Biochemist: Which surface of ribonuclease HII from Gammaproteobacteria does this 63-residue minibinder cover?

The target sequence is: MKLLAGVDEVGRGPVAGPVVAAAVILKEDHQISGLRDSKTLSSLRRRELVKDIKKGSIAWNIGIVSSKKIDRINILQSSLLAMKKAIEGLNTKPEFILVDGIYLPKTNIPGRAIIKGDTKCESIMAASIVAKIYRDKLMIELSKKYKNYSFQLNKGYLTKVHLEAIKKYGPCKEHRISFRPIKDKEYK

The starting binder is: QYGYRRAIEVILEISGGDEVVMQQYAADYIREDMGVEDEEEFRAVLQQVLEQVRALAAARARQ

Structure prediction before any mutation:
Amino acid sequence: MKLLAGVDEVGRGPVAGPVVAAAVILKEDHQISGLRDSKTLSSLRRRELVKDIKKGSIAWNIGIVSSKKIDRINILQSSLLAMKKAIEGLNTKPEFILVDGIYLPKTNIPGRAIIKGDTKCESIMAASIVAKIYRDKLMIELSKKYKNYSFQLNKGYLTKVHLEAIKKYGPCKEHRISFRPIKDKEYK
Amino acid sequence: QYGYRRAIEVILEISGGDEVVMQQYAADYIREDMGVEDEEEFRAVLQQVLEQVRALAAARARQ
């Protein structure tokens, strides 16, 4: 039996919050309705797919790398580290990993990076959805802790309103100090 | 896919009525499903969507 884990990350672009990766091993007969066409589904229906993905998976896991770690090792290395954590924390060890993008995280498991893998491979599509929904939840938690930045609306992405909040209140501890325009207080 | 009225119902249902969760789900619906890219239009539509979700929640609470 081939135990293939799909891997993807979310949160490279935001100026605040963590980068999050997911690793998912799907059952061969998962029958998750809507998975292959998930990008054409409404945002509300995609959220509902997470339950089906969890039921249709042999294993799944999340890796998280904080904004402070991102500032220390950069966003590319943080994405790879989040993916490594997601893979290594799986309760069932995969035989092979399929990773969305160009770069493969360093693990003891053979794998392949697949450009636009979230449009090609069902396990990567599942990982993409899981990573997104989990990071969305983390940004809600951060919005309750840091109430001035509307993280529930922007998810740490630099919208006009978010930039104005940074100008008014300064960055909070979850802001990525190494990112423009926060770096060297360029927002001023 | 959900039309606007059905989307209001689904946002309330899957958020469980948590105000912050409702805001995130409404924002995602407006940007991704309605395709609103202009920030001023986004804010206006978000206020309208949330007002309707809250009104629905209040109506159901009287049951």
């Amino acid at each position: 039996m081939k135990l293939l884990a799909g891997v993807d990350e979310v949160g490279r672009g935001p100026v605040a919050g963590p980068v999050v990766a997911a690793a998912v091993i799907l059952k061969e007969d998962h029958q998750i309705s809507g998975l292959r066409d998930s990008k054409t589904l409404s945002s509300l229906r995609r959220r509902e797919l997470v339950k089906d993905i969890k039921k249709g998976s042999i294993a799944w896991n999340i890796g998280i790398v904080s904004s402070k770690k991102i500032d220390r090792i950069n966003i590319l290395q943080s994405s790879l580290l989040a993916m490594k954590k997601a893979i290594e924390g799986l309760n069932t060890k995969p035989e092979f990993i399929l990773v969305d993008g160009i770069y493969l995280p360093k693990t003891n498991i053979p794998g392949r990076a697949i450009i636009k893998g979230d449009t090609k491979c069902e396990s990567i599509m599942a990982a993409s959805i899981v990573a997104k929904i989990y990071r969305d939840k983390l940004m809600i938690e951060l919005s309750k802790k840091y109430k001035n930045y509307s993280f529930q609306l922007n998810k740490g992405y630099l919208t006009k309103v978010h930039l104005e909040a940074i100008k008014k209140y300064g960055p909070c501890k979850e802001h990525r100090i190494s990112f423009r325009p926060i770096k060297d207080k360029e927002y001023k | 896919q959900y039309g606007y009225r059905r989307a209001i119902e689904v946002i309330l249902e899957i958020s469980g009525g948590d105000e912050v969760v409702m805001q995130q789900y409404a924002a995602d619906y407006i940007r991704e499903d309605m395709g609103v890219e202009d920030e001023e239009e986004f804010r206006a539509v978000l206020q309208q969507v949330l007002e309707q979700v809250r009104a629905l929640a209040a109506a159901r609470a009287r049951q």

Structural biologist: It covers a mostly helical surface where lysines and arginines lie among exposed hydrophobic side chains, chiefly using its second helix. The structures and binding effects, however plausible, are computed rather than measured.

Biochemist: Let's compare each mutant with the best design so far, the parent. What does D28L do?

Structural biologist: Binder D28, in helix 2, forms salt bridges with target R47 and K155, close to the like-charged D136. With leucine, the modelled interaction gets much weaker. No reliable binding position emerges, probably because those basic residues need an acidic partner.

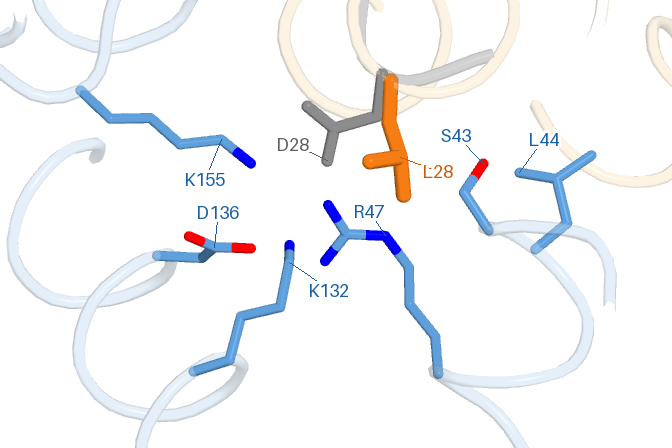
D28L superimposed on the parent near target R47, D136 and K155, with the old side chain gray, the new one orange and target residues blue. These views use one predicted model apiece and draw its polar contacts as dashes; the description keeps to bonds found in a majority of the models.

Biochemist: And D18M?

Structural biologist: D18, in a binder loop, pairs with target K144. The modelled interaction weakens sharply, and the binder's placement becomes uncertain. Methionine removes the charge and may also alter the loop's shape.

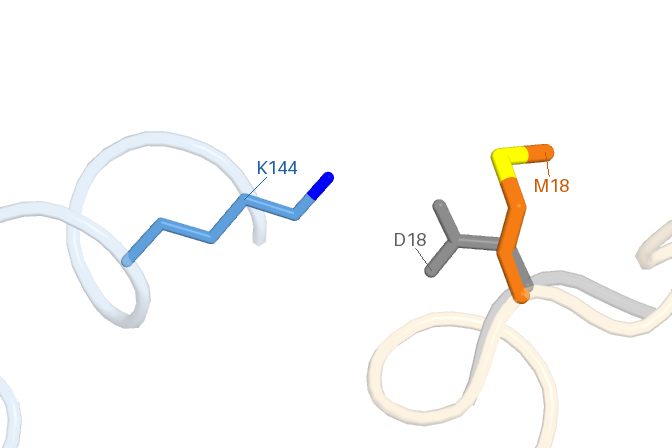
D18M superimposed on the parent, beside target K144.

Biochemist: What about Y29F?

Structural biologist: Y29, in binder helix 2, only grazes target S43 and L44. Removing its hydroxyl makes the modelled interaction far weaker, with no dependable docking arrangement. Such light contacts don't explain the loss.

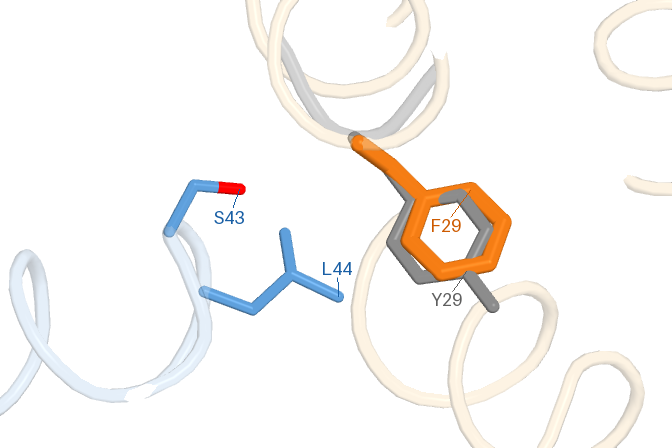
Y29F overlaid on the parent, with target S43 and L44.

Biochemist: How does D33I fare?

Structural biologist: Binder D33, also in helix 2, rests against target S42 and hydrogen-bonds to the side chain and backbone of S43. The modelled interaction becomes much weaker. The mutant has no clear placement, plausibly because an isoleucine side chain cannot accept those bonds.

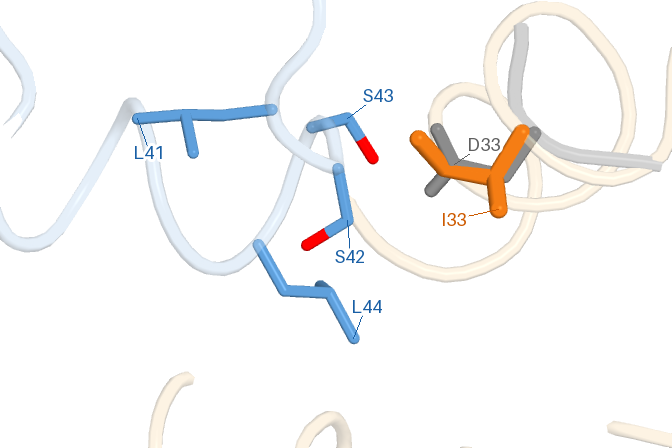
D33I overlaid on the parent, near target S42 and S43.

Biochemist: What happens with Q24I?

Structural biologist: From helix 2, binder Q24 hydrogen-bonds to the backbone of target D136 and lies against D136, I140, Q152 and K155. Isoleucine greatly weakens the modelled interaction and leaves the docking unresolved. A branched, nonpolar side chain may fit this partly polar site poorly.

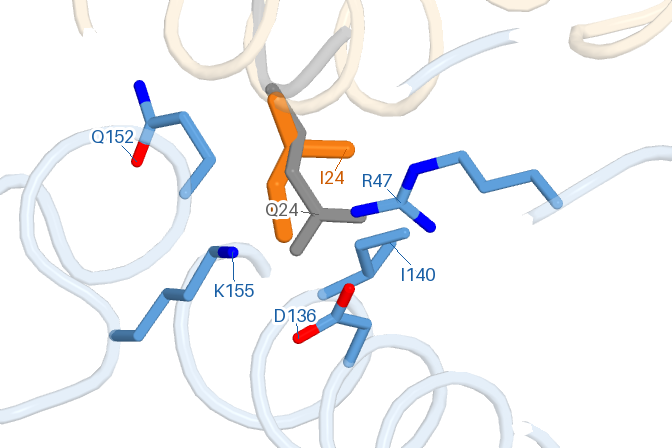
Q24I among target D136, I140, Q152 and K155.

Biochemist: And its neighbour, with Y25A?

Structural biologist: Binder Y25 leans on target R47. The modelled interaction is far weaker with alanine. No convincing complex emerges, suggesting that a methyl group is too small to support the arginine.

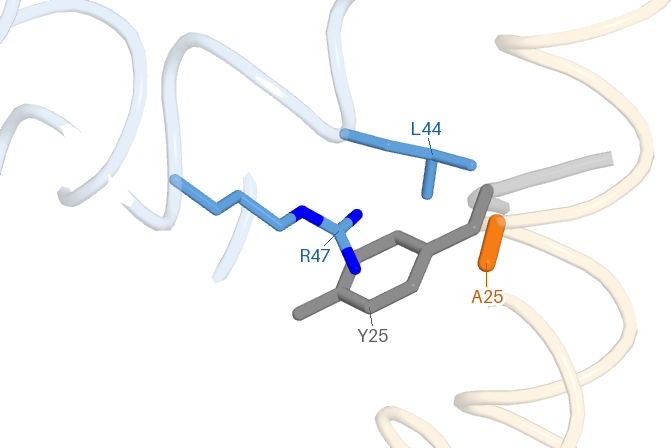
Y25A beside target L44 and R47.

Biochemist: What does Q1E do?

Structural biologist: Q1, in the binder's opening loop, touches target L41 and S42. This change weakens the modelled interaction severely, and the binder cannot be placed reliably. The contacts offer no clear reason.

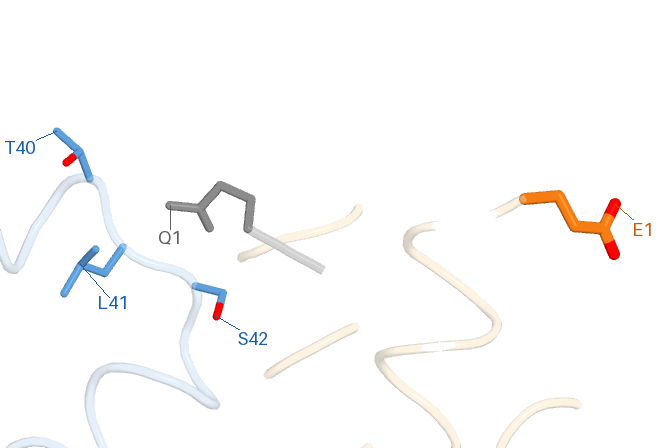
Q1E superimposed on the parent, near target T40, L41 and S42.

Biochemist: How about Q24S?

Structural biologist: This replaces the binder glutamine that reaches target D136's backbone. The modelled interaction gets stronger, and this mutant becomes the parent. Serine touches target I140 and Q152, and hydrogen-bonds to K155 and the Q152 backbone. Given the isoleucine result, a small polar residue seems to suit the site.

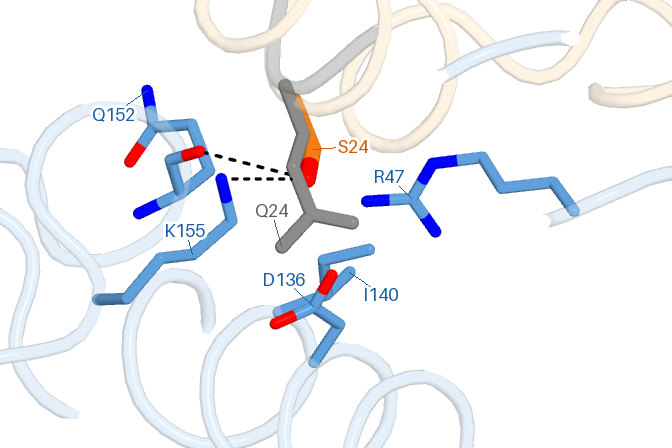
Q24S with target D136, I140, Q152 and K155.

Biochemist: What comes of A27M?

Structural biologist: A27, in binder helix 2, sits against target L153. Methionine leaves the modelled interaction much weaker. It still touches L153, but binder V21 loses target I140, binder D28 loses a salt bridge to target K132, and binder R31 loses its hydrogen bond to the L153 backbone. The extra bulk probably pushes the helix away.

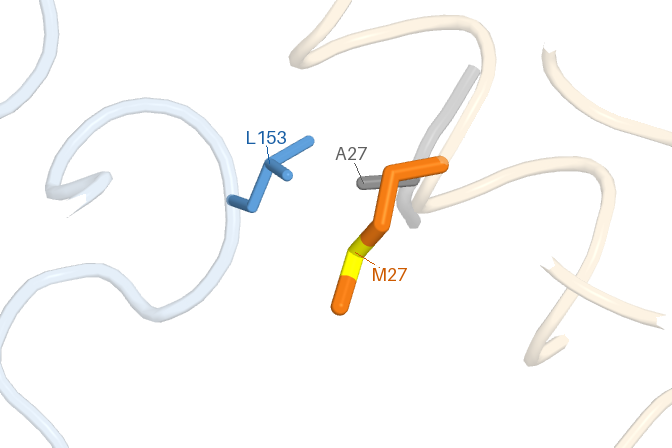
A27M beside target L153.

Biochemist: And L46H?

Structural biologist: Binder L46 meets that same L153 from helix 3. The modelled interaction is essentially unchanged, so the parent stays. Histidine only brushes L153, and binder D28's bridge to target K132 disappears, so neither contact seems decisive here.

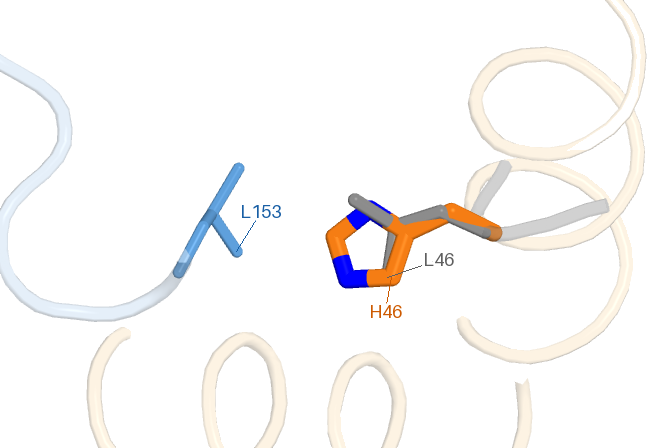
L46H next to target L153.

Biochemist: What about Q23W?

Structural biologist: Q23, in binder helix 2, hydrogen-bonds to target Q152. A far weaker modelled interaction results. Tryptophan merely skims Q152 and L153. Binder Y2 gains target E48, but binder V21, A27 and D28 lose target I140, L153 and K132, respectively. The large ring likely unseats the helix as well as removing the bond.

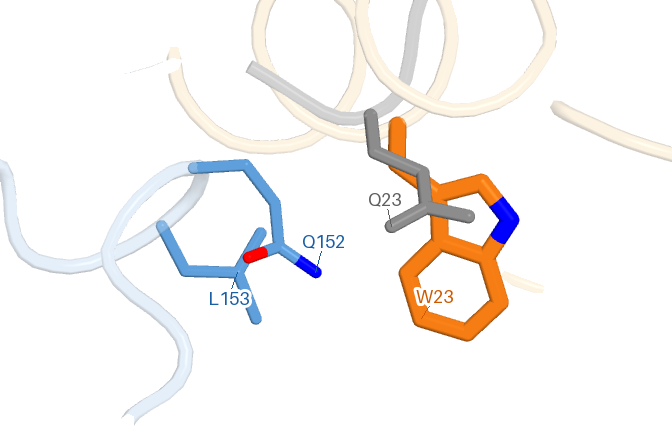
Q23W near target Q152 and L153.

Biochemist: How does I14L turn out?

Structural biologist: In the current parent, I14 of helix 1 contacts target R47. Leucine strengthens the modelled interaction and is carried forward with Q24S. It reaches both R47 and E48 on the target, and binder Y2 also gains E48. Moving the branch further along the side chain may improve the fit against this target helix.

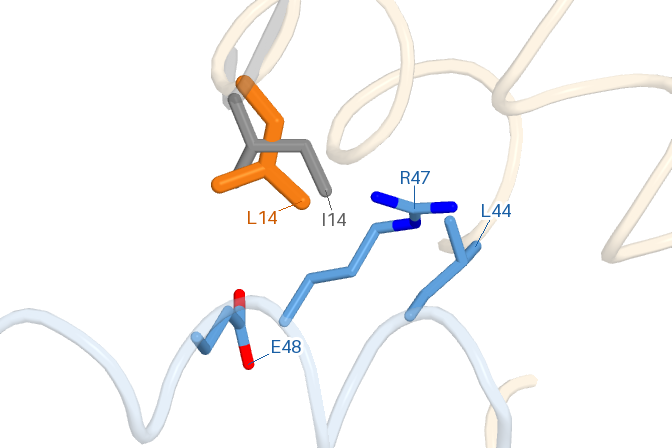
I14L with target L44, R47 and E48.

Biochemist: What does Q1E do in this parent?

Structural biologist: Binder Q1 now only grazes target T40. The modelled interaction holds about level, and the change is not kept. Glutamate makes no lasting target contact. The terminus may matter less now that it is scarcely engaged, which would explain why the same change behaves differently in different parents.

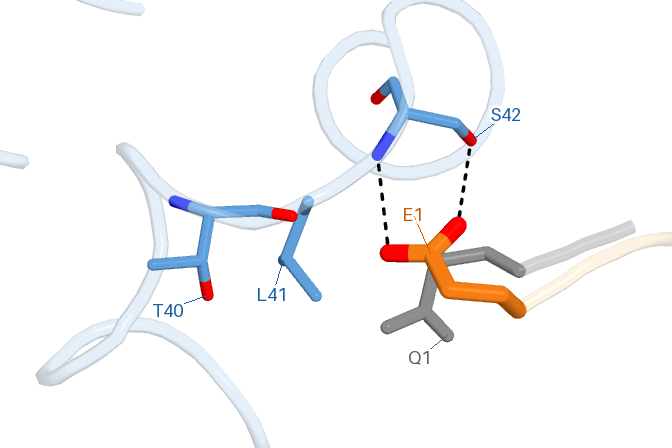
Q1E with target T40, L41 and S42.

Biochemist: And D18E?

Structural biologist: Binder D18 still forms its salt bridge with target K144. With the longer acid, the modelled interaction gets much weaker. The binder docks differently, with E18 bridging to target K54 and K137 while touching and hydrogen-bonding to Y134. Together with D18M, this suggests that aspartate's short geometry matters in this loop, beyond its charge.

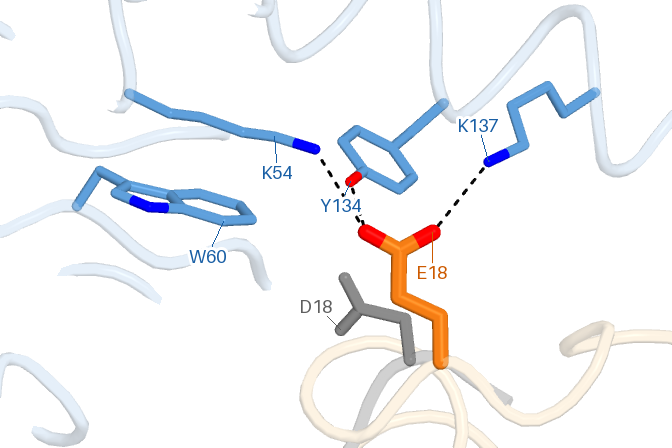
D18E with the parent superimposed, near target K54, Y134 and K137.

Biochemist: What happens with Y25I?

Structural biologist: The binder's Y25 still rests on target R47. The modelled interaction grows stronger, so the change is kept. Isoleucine maintains the R47 contact, and binder E32 gains target S43, although binder D18 loses its bridge to target K144 and binder S24 no longer nestles against target Q152. Considering Y25A, this position appears to need hydrophobic bulk, but not necessarily a ring.

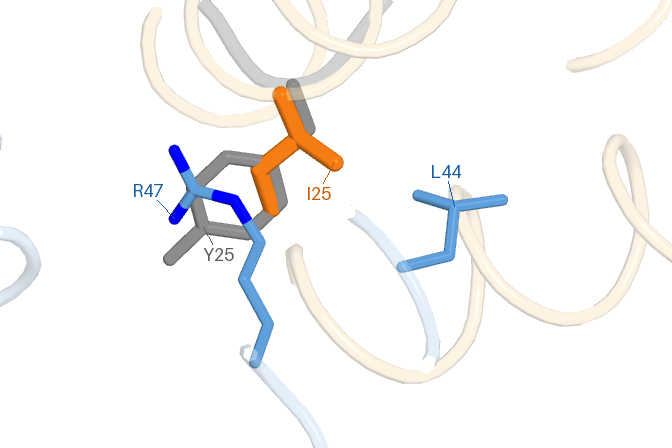
Y25I beside target L44 and R47.

Biochemist: Which design comes out best overall?

Structural biologist: The one combining Q24S, I14L and Y25I, whose modelled interaction is far stronger than the starting binder's.

Its sequence is: QYGYRRAIEVILELSGGDEVVMQSIAADYIREDMGVEDEEEFRAVLQQVLEQVRALAAARARQ

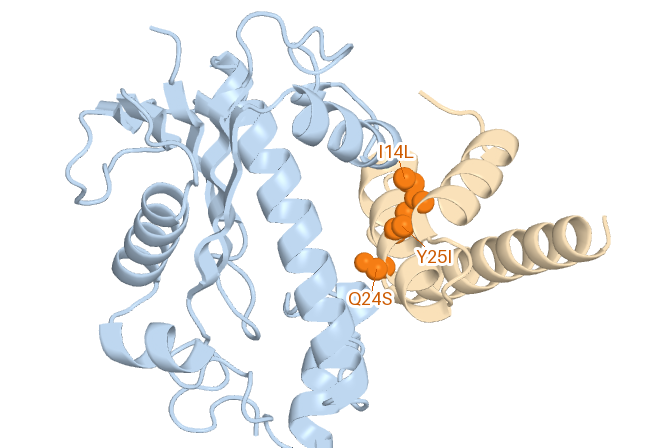
The whole final complex, with the target pale blue, the binder pale orange and the side chains changed by I14L, Q24S and Y25I as orange spheres.

Biochemist: So what does this target want from a binder?

Structural biologist: The predictions favor well-placed acids along helix 2: D28 for target R47, K132 and K155, E32 for target R46, and D33 for hydrogen bonds to target S43. On the same helix, they favor a small polar residue at 24, a substantial aliphatic one at 25, a small one at 27, glutamine at 23 and tyrosine at 29.

Hydrophobic contacts surround these. Leucine suits binder position 14, against target R47 and E48. Binder Y2, V10 and I11 cover target L44, and binder V20 and V21 cover target I140, though no mutant tests these or E32.

The predictions argue against replacing D28, D33 or the polar residue at 24 with hydrophobic side chains, adding bulk at 23 or 27, and trimming 25 to alanine. They also favor keeping aspartate at 18, even though its salt bridge appears dispensable.